# Substitutions in a minibinder against a putative small heat shock protein

The target was a putative small heat shock protein from Euryarchaeota.

Target sequence: MAALRVAPYVCAYSDENEENLHIEIELPGVDKKDITFKMQETSFSIDAARGDVRYVGTYAIGCPVDPDRAKATFRNGLLAVDVPYIQPAAEEVKQIPIAE

Starting binder sequence: NNPIVRVRFRPYEEYYYYEEDEDDLEPPPLAFMKPGFTLKMFIKLNREAMKENGAAEAILEFKDGSRVRYYRDGDDYRLEDLN

The two are predicted to dock like this:
Amino acid sequence: MAALRVAPYVCAYSDENEENLHIEIELPGVDKKDITFKMQETSFSIDAARGDVRYVGTYAIGCPVDPDRAKATFRNGLLAVDVPYIQPAAEEVKQIPIAE
Amino acid sequence: NNPIVRVRFRPYEEYYYYEEDEDDLEPPPLAFMKPGFTLKMFIKLNREAMKENGAAEAILEFKDGSRVRYYRDGDDYRLEDLN
Repeated sequence: MAALRVAPYVCAYSDENEENLHIEIELPGVDKKDITFKMQETSFSIDAARGDVRYVGTYAIGCPVDPDRAKATFRNGLLAVDVPYIQPAAEEVKQIPIAE
Repeated sequence: NNPIVRVRFRPYEEYYYYEEDEDDLEPPPLAFMKPGFTLKMFIKLNREAMKENGAAEAILEFKDGSRVRYYRDGDDYRLEDLN
């Protein structure tokens, strides 16, 4: 018998300095060991099961993030993820030499 | 000038389809865009995915603190100011 597949409640926002993406996913009744959270530079996915329910979702991120720096906590049915954006706007301006 | 700064998706109250083992009906991903993310861009990127993901609504908060509800009404989505 397959579990009931459910899209979870998801909230996402940037921190005050727009340096980090904060993601919250509501997973009531799920044990931490049954959570699979995956992240790439422009996407994340959730797959989390409890007995009769399987929470599943895939989400695109509009600005690239660095998954190697992501931090996730799970408490009271809430998965919270903080991840820094990759900083393209911090590229240095370089003066290009003009050859002789 | 007044981009979206927070997105919250709420699933449809009826649970997503569960009598199949196939996941070939998996809907496209819902998009969080930044920076310069406008309401028009949000709708363009997410309307079809919200229908296919069973998302009943999205709550959008803008830089100026205003909020808009984008929700399903019949076979299409509508906008409601929440201020």

All structures and binding outcomes described here were predicted computationally, and none was measured experimentally.

## The loop following the second strand

The first variant, M to F at position 33 of the binder, was predicted to be tolerated. In this loop, methionine had only grazed target G62, whereas phenylalanine lay against target A12, Y13 and L21. Binder F32, however, lost its backbone hydrogen bond to target G62, which may have offset the added hydrophobic contact. The starting design remained the baseline.

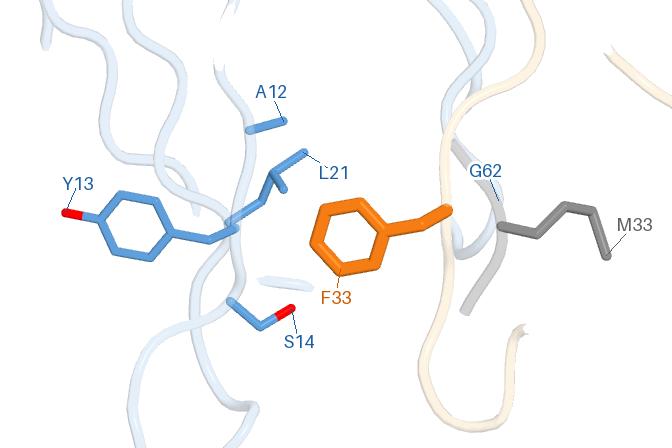
M to F at binder position 33, with the old side chain in gray, the new one in orange, and target residues including A12, Y13 and L21 in blue. Here and below, any dashes link polar atoms that lie close in one sampled model; only those that persist from model to model count as bonds in the text.

Computed binding held steady with K to L at position 34. Both side chains made only marginal contact with target G62 and C63, so leucine probably had little opportunity to bury its nonpolar surface. Binder Y18 gained a contact with target R5, but the substitution was not retained.

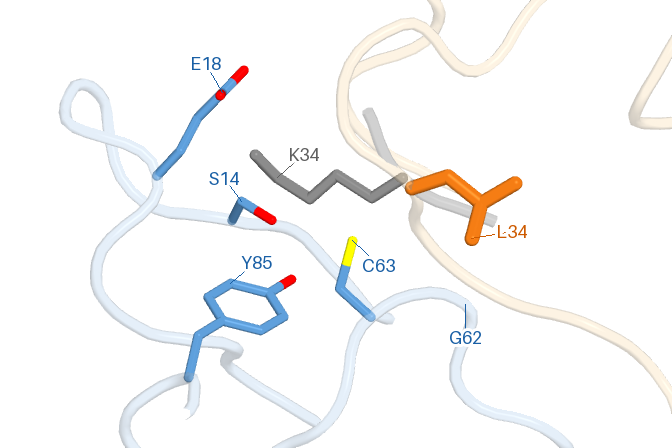
K to L at binder position 34, shown with target G62, C63 and Y85.

## The two strands and their flanking loops

A variant combining R to Y at position 10 with P to F at position 11 was predicted to bind worse and was set aside. In the baseline's first strand, R10 had rested against target Y9, and P11 against target A7, P8 and Y9. The variant could not be placed reliably on the target. Two aromatic rings may have fitted this stretch poorly, or the backbone restraint of proline may have mattered.

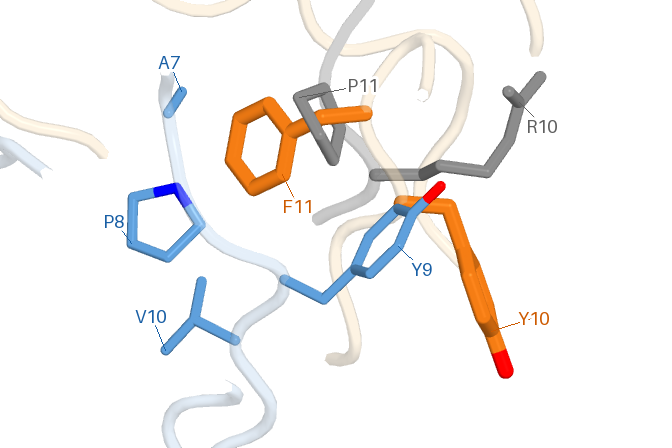
R to Y at binder position 10 and P to F at position 11, beside target A7, P8, Y9 and V10.

Together, Y to F at position 15 and P to Y at position 29 left computed binding about the same. Binder F15 reached target L4 and V6, where tyrosine had made no consistent contact. Binder Y29 kept proline's contact with target Y59 and formed a backbone hydrogen bond to target T58. Nearby losses may have cancelled these gains: binder L30 touched target A60 but lost its backbone bond there and its contact with target Y59, while binder F32 parted from target F44. Neither substitution was kept.

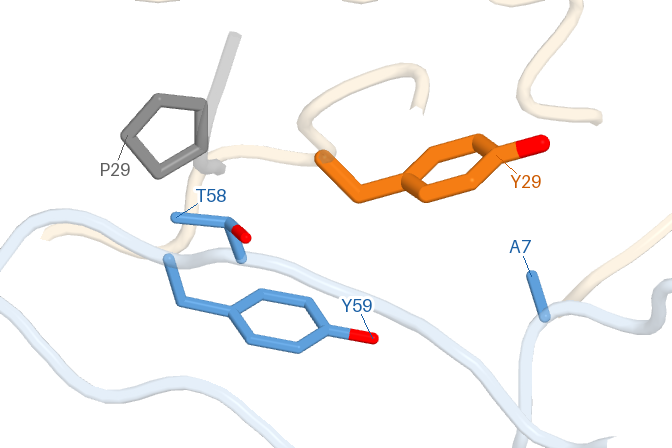
P to Y at binder position 29 near target T58 and Y59, with the old binder superimposed on the new pose.

The pairing of F to D at position 9 with K to N at position 34 was predicted to be severely damaging and was discarded. Binder F9 had shared a backbone hydrogen bond with target V10, while binder K34 had been peripheral. No dependable arrangement of the complex emerged. Aspartate is charged and poorly suited to β-strands, making position 9 the likelier cause, although this variant did not isolate it.

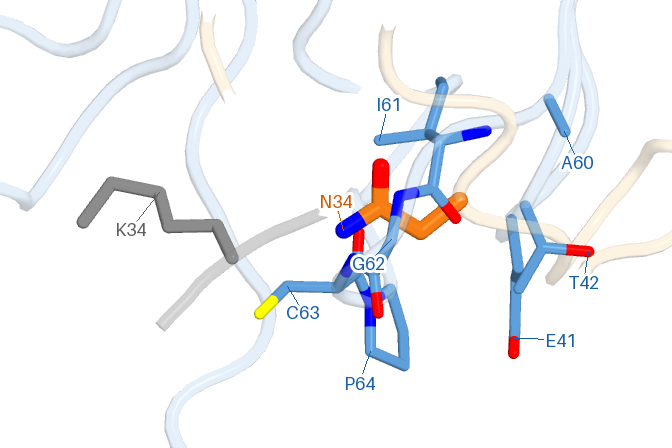
K to N at binder position 34 near target G62 and C63, with the variant superimposed on the earlier design's pose.

Substituting F to I at position 32 was predicted to be advantageous, and this variant became the baseline. From the binder's second strand, phenylalanine had contacted target V10, A12, F44 and Y59, with backbone hydrogen bonds to target A60 and G62. Isoleucine kept all but the V10 contact and the G62 bond, so the contacts alone did not explain the gain. Its smaller, β-branched side chain may have suited both the strand conformation and this hydrophobic patch.

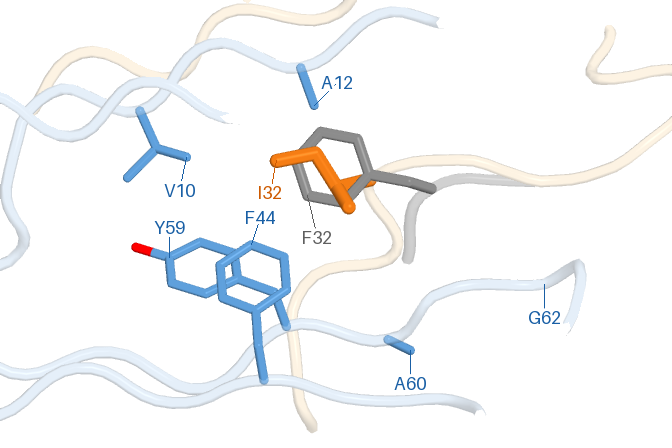
F to I at binder position 32, among target V10, A12, F44 and Y59.

With R to M at position 6 and L to A at position 30, computed binding fell sharply, and the baseline stood. Binder M6 preserved arginine's contacts with target C11 and Y13. Binder A30 still touched target Y59 and bonded to the backbone of target A60, but lacked leucine's backbone bond to target T58. Binder Y17 also lost contact with target L4. Shortening leucine plausibly loosened the second strand, though removing the arginine could also have contributed.

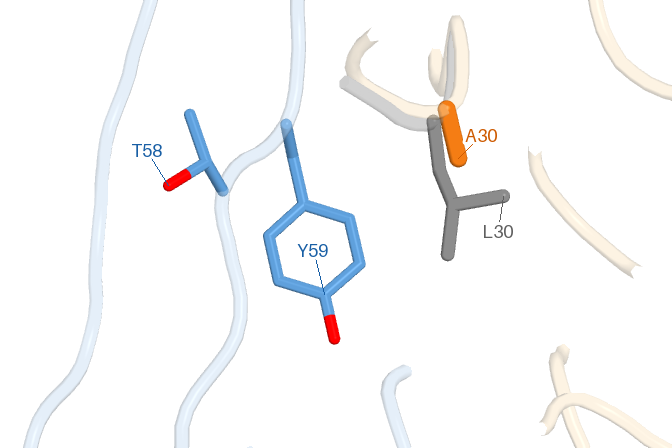
L to A at binder position 30, beside target T58 and Y59.

The substitution Y to M at position 17 was predicted to be neutral and was not carried forward. Tyrosine in this loop had leaned against target A2 and L4. Methionine instead contacted target R5 and formed a backbone hydrogen bond with it, while binder Y16 took up target L4. The target's N-terminal segment thus appeared to accept alternative arrangements.

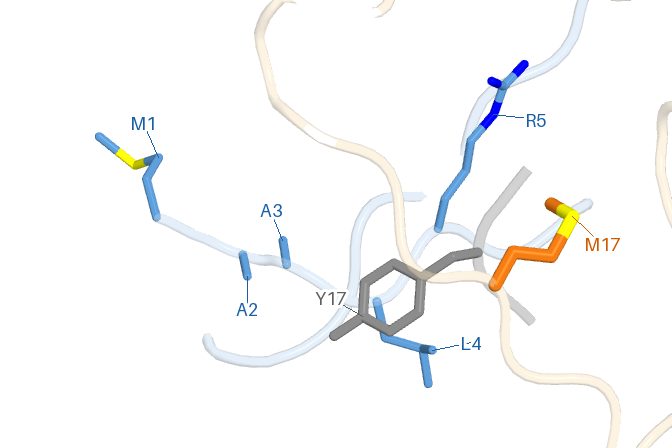
Y to M at binder position 17, shown with target A2, L4 and R5.

Computed binding went down when V to L at position 7 accompanied M to Q at position 33, and both were dropped. Binder L7 maintained the backbone hydrogen bond to target A12. In this baseline, binder M33 had lain against target Y13 and L21. Glutamine kept the backbone bond to target G62 but exchanged those contacts for target C63, hydrogen bonding to its backbone, and binder K34 lost contact with target G62. Either the reduced hydrophobic contact or leucine's weaker strand preference could have been responsible.

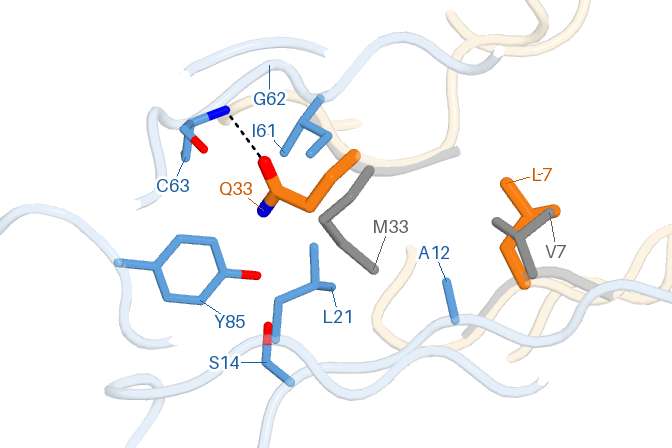
V to L at binder position 7 and M to Q at position 33, with target A12, L21, G62 and C63.

A variant carrying R to E at position 8 and M to F at position 33 was predicted to bind much like the baseline, which stayed in place. Glutamate retained arginine's contact with target C11 and also met target Y9, forming a hydrogen bond. Binder F33 kept the backbone bond to target G62 but lost methionine's contacts with target Y13 and L21. The two effects may have been small or may have opposed each other.

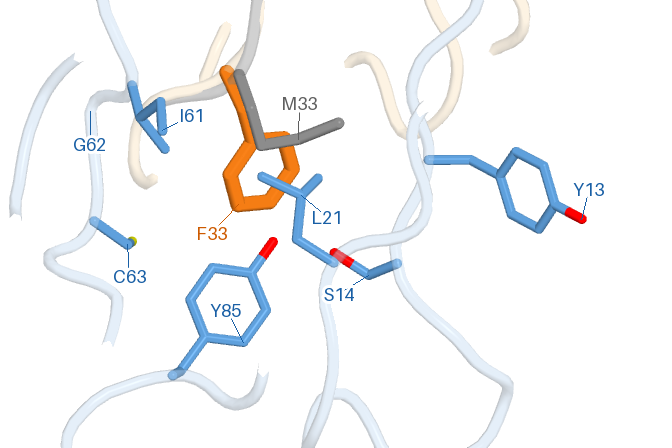
M to F at binder position 33, shown with target Y13, L21 and G62.

Combining F to D at position 9 with E to D at position 20 produced a large drop in computed binding, and neither was adopted. Binder E20 had lacked a stable target partner, whereas binder F9 had paired with the backbone of target V10. The variant's placement was too uncertain to interpret. A second severe loss involving D9 strengthened the inference that aspartate disturbed the first strand.

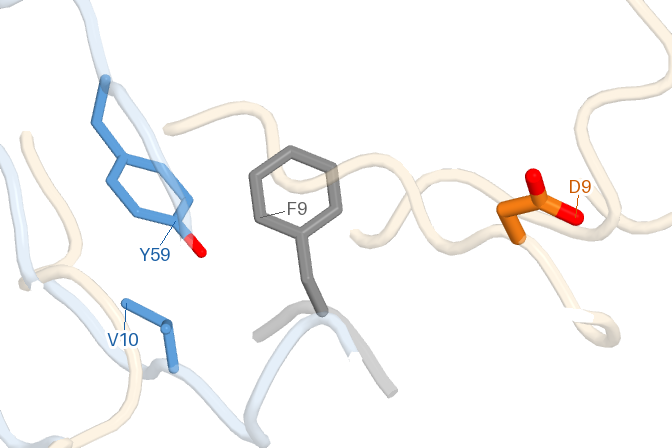
F to D at binder position 9 near target V10 and Y59, with the variant overlaid on the earlier design's pose.

On its own, I to W at position 32 was predicted to be strongly damaging, so isoleucine stayed. Tryptophan remained beside target A12 but left target F44 and Y59 for Y13 and L21. It gained a backbone bond to target G62 as binder M33 lost its own, and binder K34 shifted from target G62 to C63 and Y85. The indole was probably too bulky for the space isoleucine had occupied, displacing the following loop.

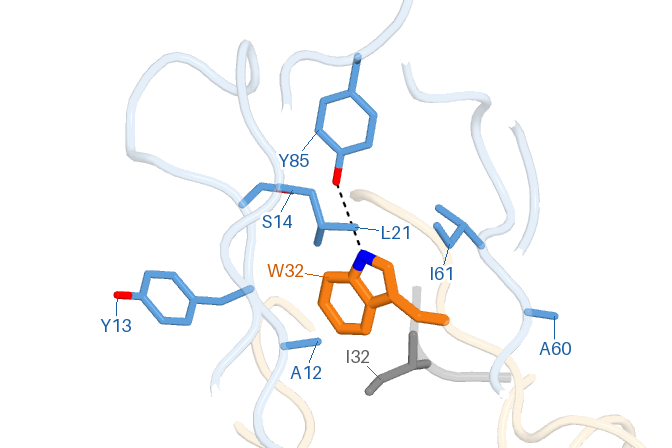
I to W at binder position 32, among target A12, Y13, L21 and A60.

## Side chains along the strands and at the periphery

Computed binding went up with R to E at position 8 and A to I at position 31, and both entered the baseline. Binder E8 again added a hydrogen bond and side-chain contact with target Y9 while staying against target C11. Binder I31, like alanine, only brushed target A60, although its β-branching may have steadied the second strand. Because E8 had earlier appeared in a neutral pair, the gain could not be assigned to its hydrogen bond alone.

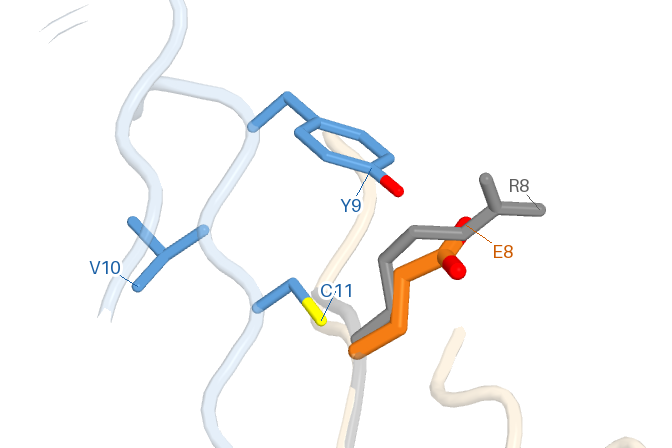
R to E at binder position 8, beside target Y9, V10 and C11.

The variant with R to M at position 6 and E to Q at position 8 was predicted to bind worse and was not kept. Binder M6 again preserved contact with target C11 and Y13. Binder Q8 still hydrogen bonded to target Y9 but no longer lay against it. Elsewhere, binder E20 and I32 gained target A2 and I61, respectively, while binder M33 and P35 lost target L21 and G62. Both M6 variants had fared poorly, suggesting a role for arginine, although neither isolated it.

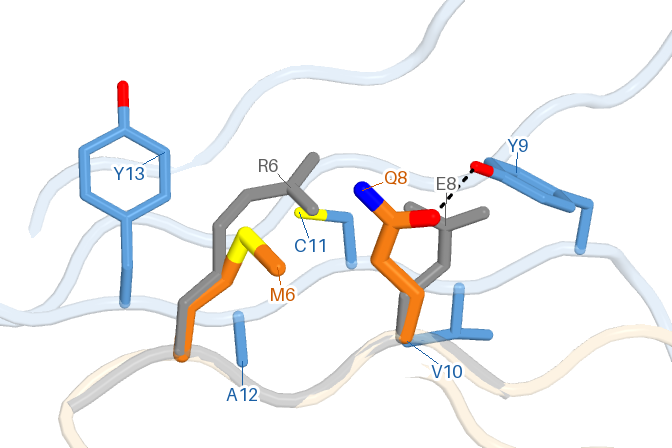
R to M at binder position 6 and E to Q at position 8, with target Y9, C11 and Y13.

Changing K to Y at position 34 was predicted to be tolerated, leaving the baseline as it was. Tyrosine contacted target G62 as lysine had, and binder M33 gained contact with target Y13. Glycine offers a ring little surface, which may explain the indifference.

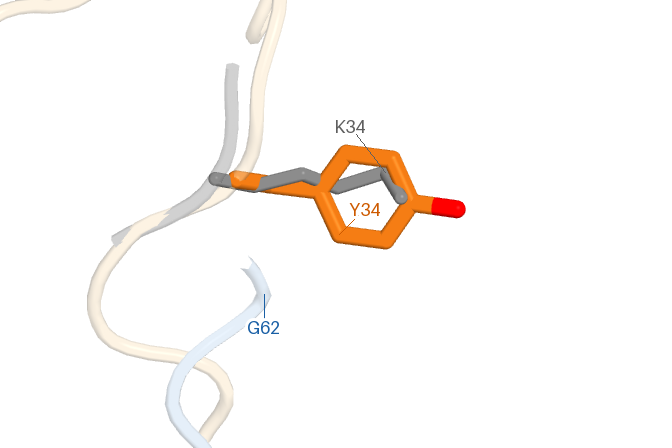
K to Y at binder position 34, beside target G62.

When K to Y at position 34 was joined by A to I at position 55, computed binding rose, and the pair was carried forward. Binder Y34 now only skimmed target G62 and C63. Binder I55 came into light contact with target A7, where alanine had had no regular partner, and binder I32 gained target I61. Since Y34 alone had been neutral on the same baseline, the gain probably depended on I55, alone or with tyrosine. Its slight target contact offered little explanation.

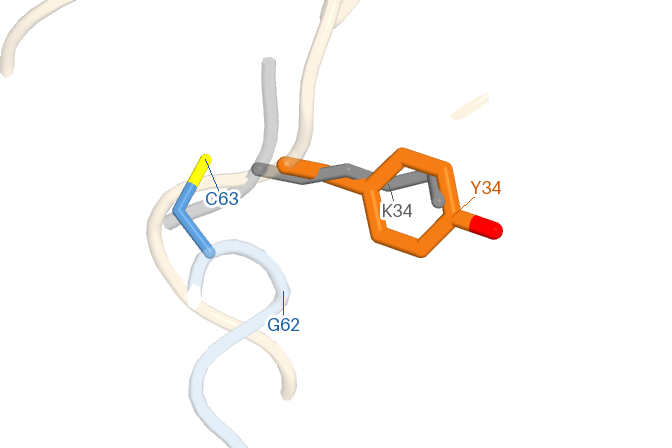
K to Y at binder position 34, shown with target G62 and C63.

The conservative substitution V to I at position 5 made no appreciable difference to computed binding, and valine was retained. Both residues sat at the fringe of target A12, Y13 and S14, so the extra carbon presumably found little to bury against. Binder P29 lost contact with target A60 without evident cost.

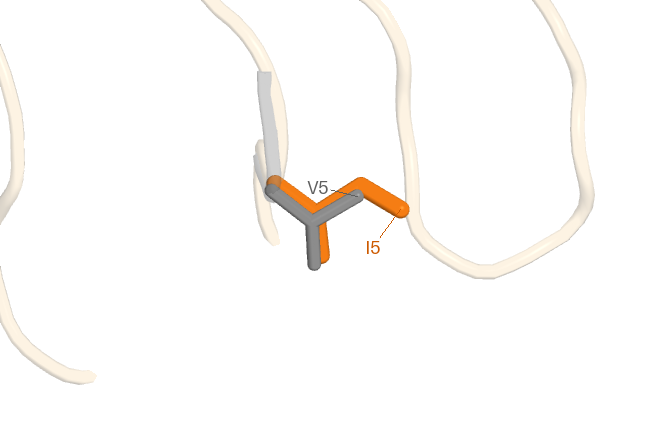
V to I at binder position 5, with no target residue near enough to be drawn.

Introducing V to I at position 7 with I to H at position 31 was predicted to be advantageous and gave a new baseline. Binder I7 kept the backbone bond to target A12 and, unlike the earlier leucine, preserved β-branching. Binder H31 settled against target A60, which isoleucine had scarcely reached. Binder M33 gained target A12, while binder I32 lost target F44. Closer contact along either strand could have helped, and the substitutions were not tested separately.

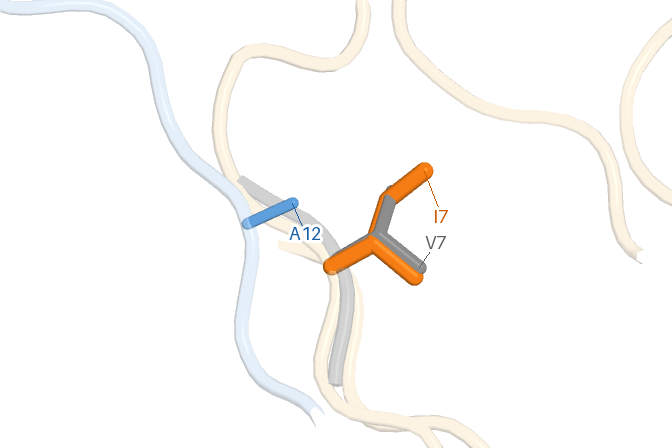
V to I at binder position 7, beside target A12.

With H to R at position 31 and M to F at position 33, computed binding was essentially unchanged, and neither was adopted. Arginine largely withdrew from target A60. Phenylalanine added target L21 to methionine's contacts with target A12 and Y13, keeping the backbone bond to target C63 but not that to G62. Binder I32 also lost target A12, so gains and losses may have balanced.

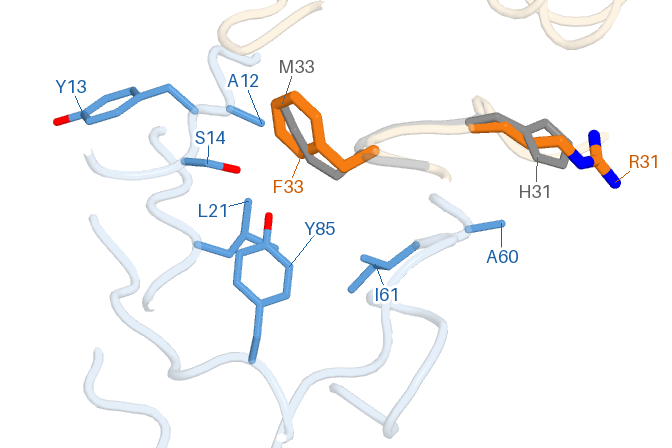
H to R at binder position 31 and M to F at position 33, with target A12, Y13, L21 and A60.

## The interface as a whole

The best design differed from the start in carrying I7, E8, H31, I32, Y34 and I55. It was predicted to bind far better than the starting design, and its interface was modelled with confidence.

Best binder sequence: NNPIVRIEFRPYEEYYYYEEDEDDLEPPPLHIMYPGFTLKMFIKLNREAMKENGIAEAILEFKDGSRVRYYRDGDDYRLEDLN

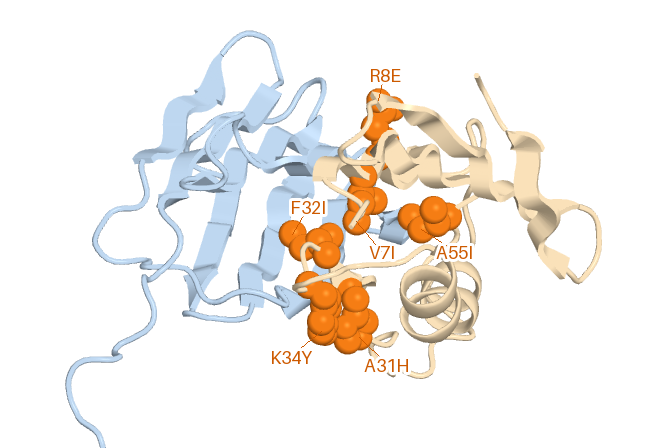
The whole final complex, with the target in pale blue, the binder in pale orange, and side chains that differ from the start as orange spheres.

The predictions favored a binder that paired its backbone with two stretches of the target. Binder V5, I7 and F9 bonded to target S14, A12 and V10, respectively, while binder L30, I32 and M33 bonded along target T58, A60, G62 and C63. The clearest side-chain preference was for a compact, branched hydrophobic residue at binder position 32, where isoleucine surpassed phenylalanine and far surpassed tryptophan.

Less certainly, because the evidence came from paired substitutions, the predictions favored a β-branched residue at binder position 7, glutamate at 8 against target Y9, histidine at 31 against target A60, and isoleucine at 55. They also supported keeping binder R6, F9, R10, P11 and L30, with methionine or phenylalanine at 33. Binder positions 5, 15, 17, 29 and 34 accepted some variation. The largest predicted losses accompanied tryptophan at 32, aspartate at 9, and alanine at 30 together with methionine at 6, which argued against overfilling the hydrophobic patch or weakening either strand.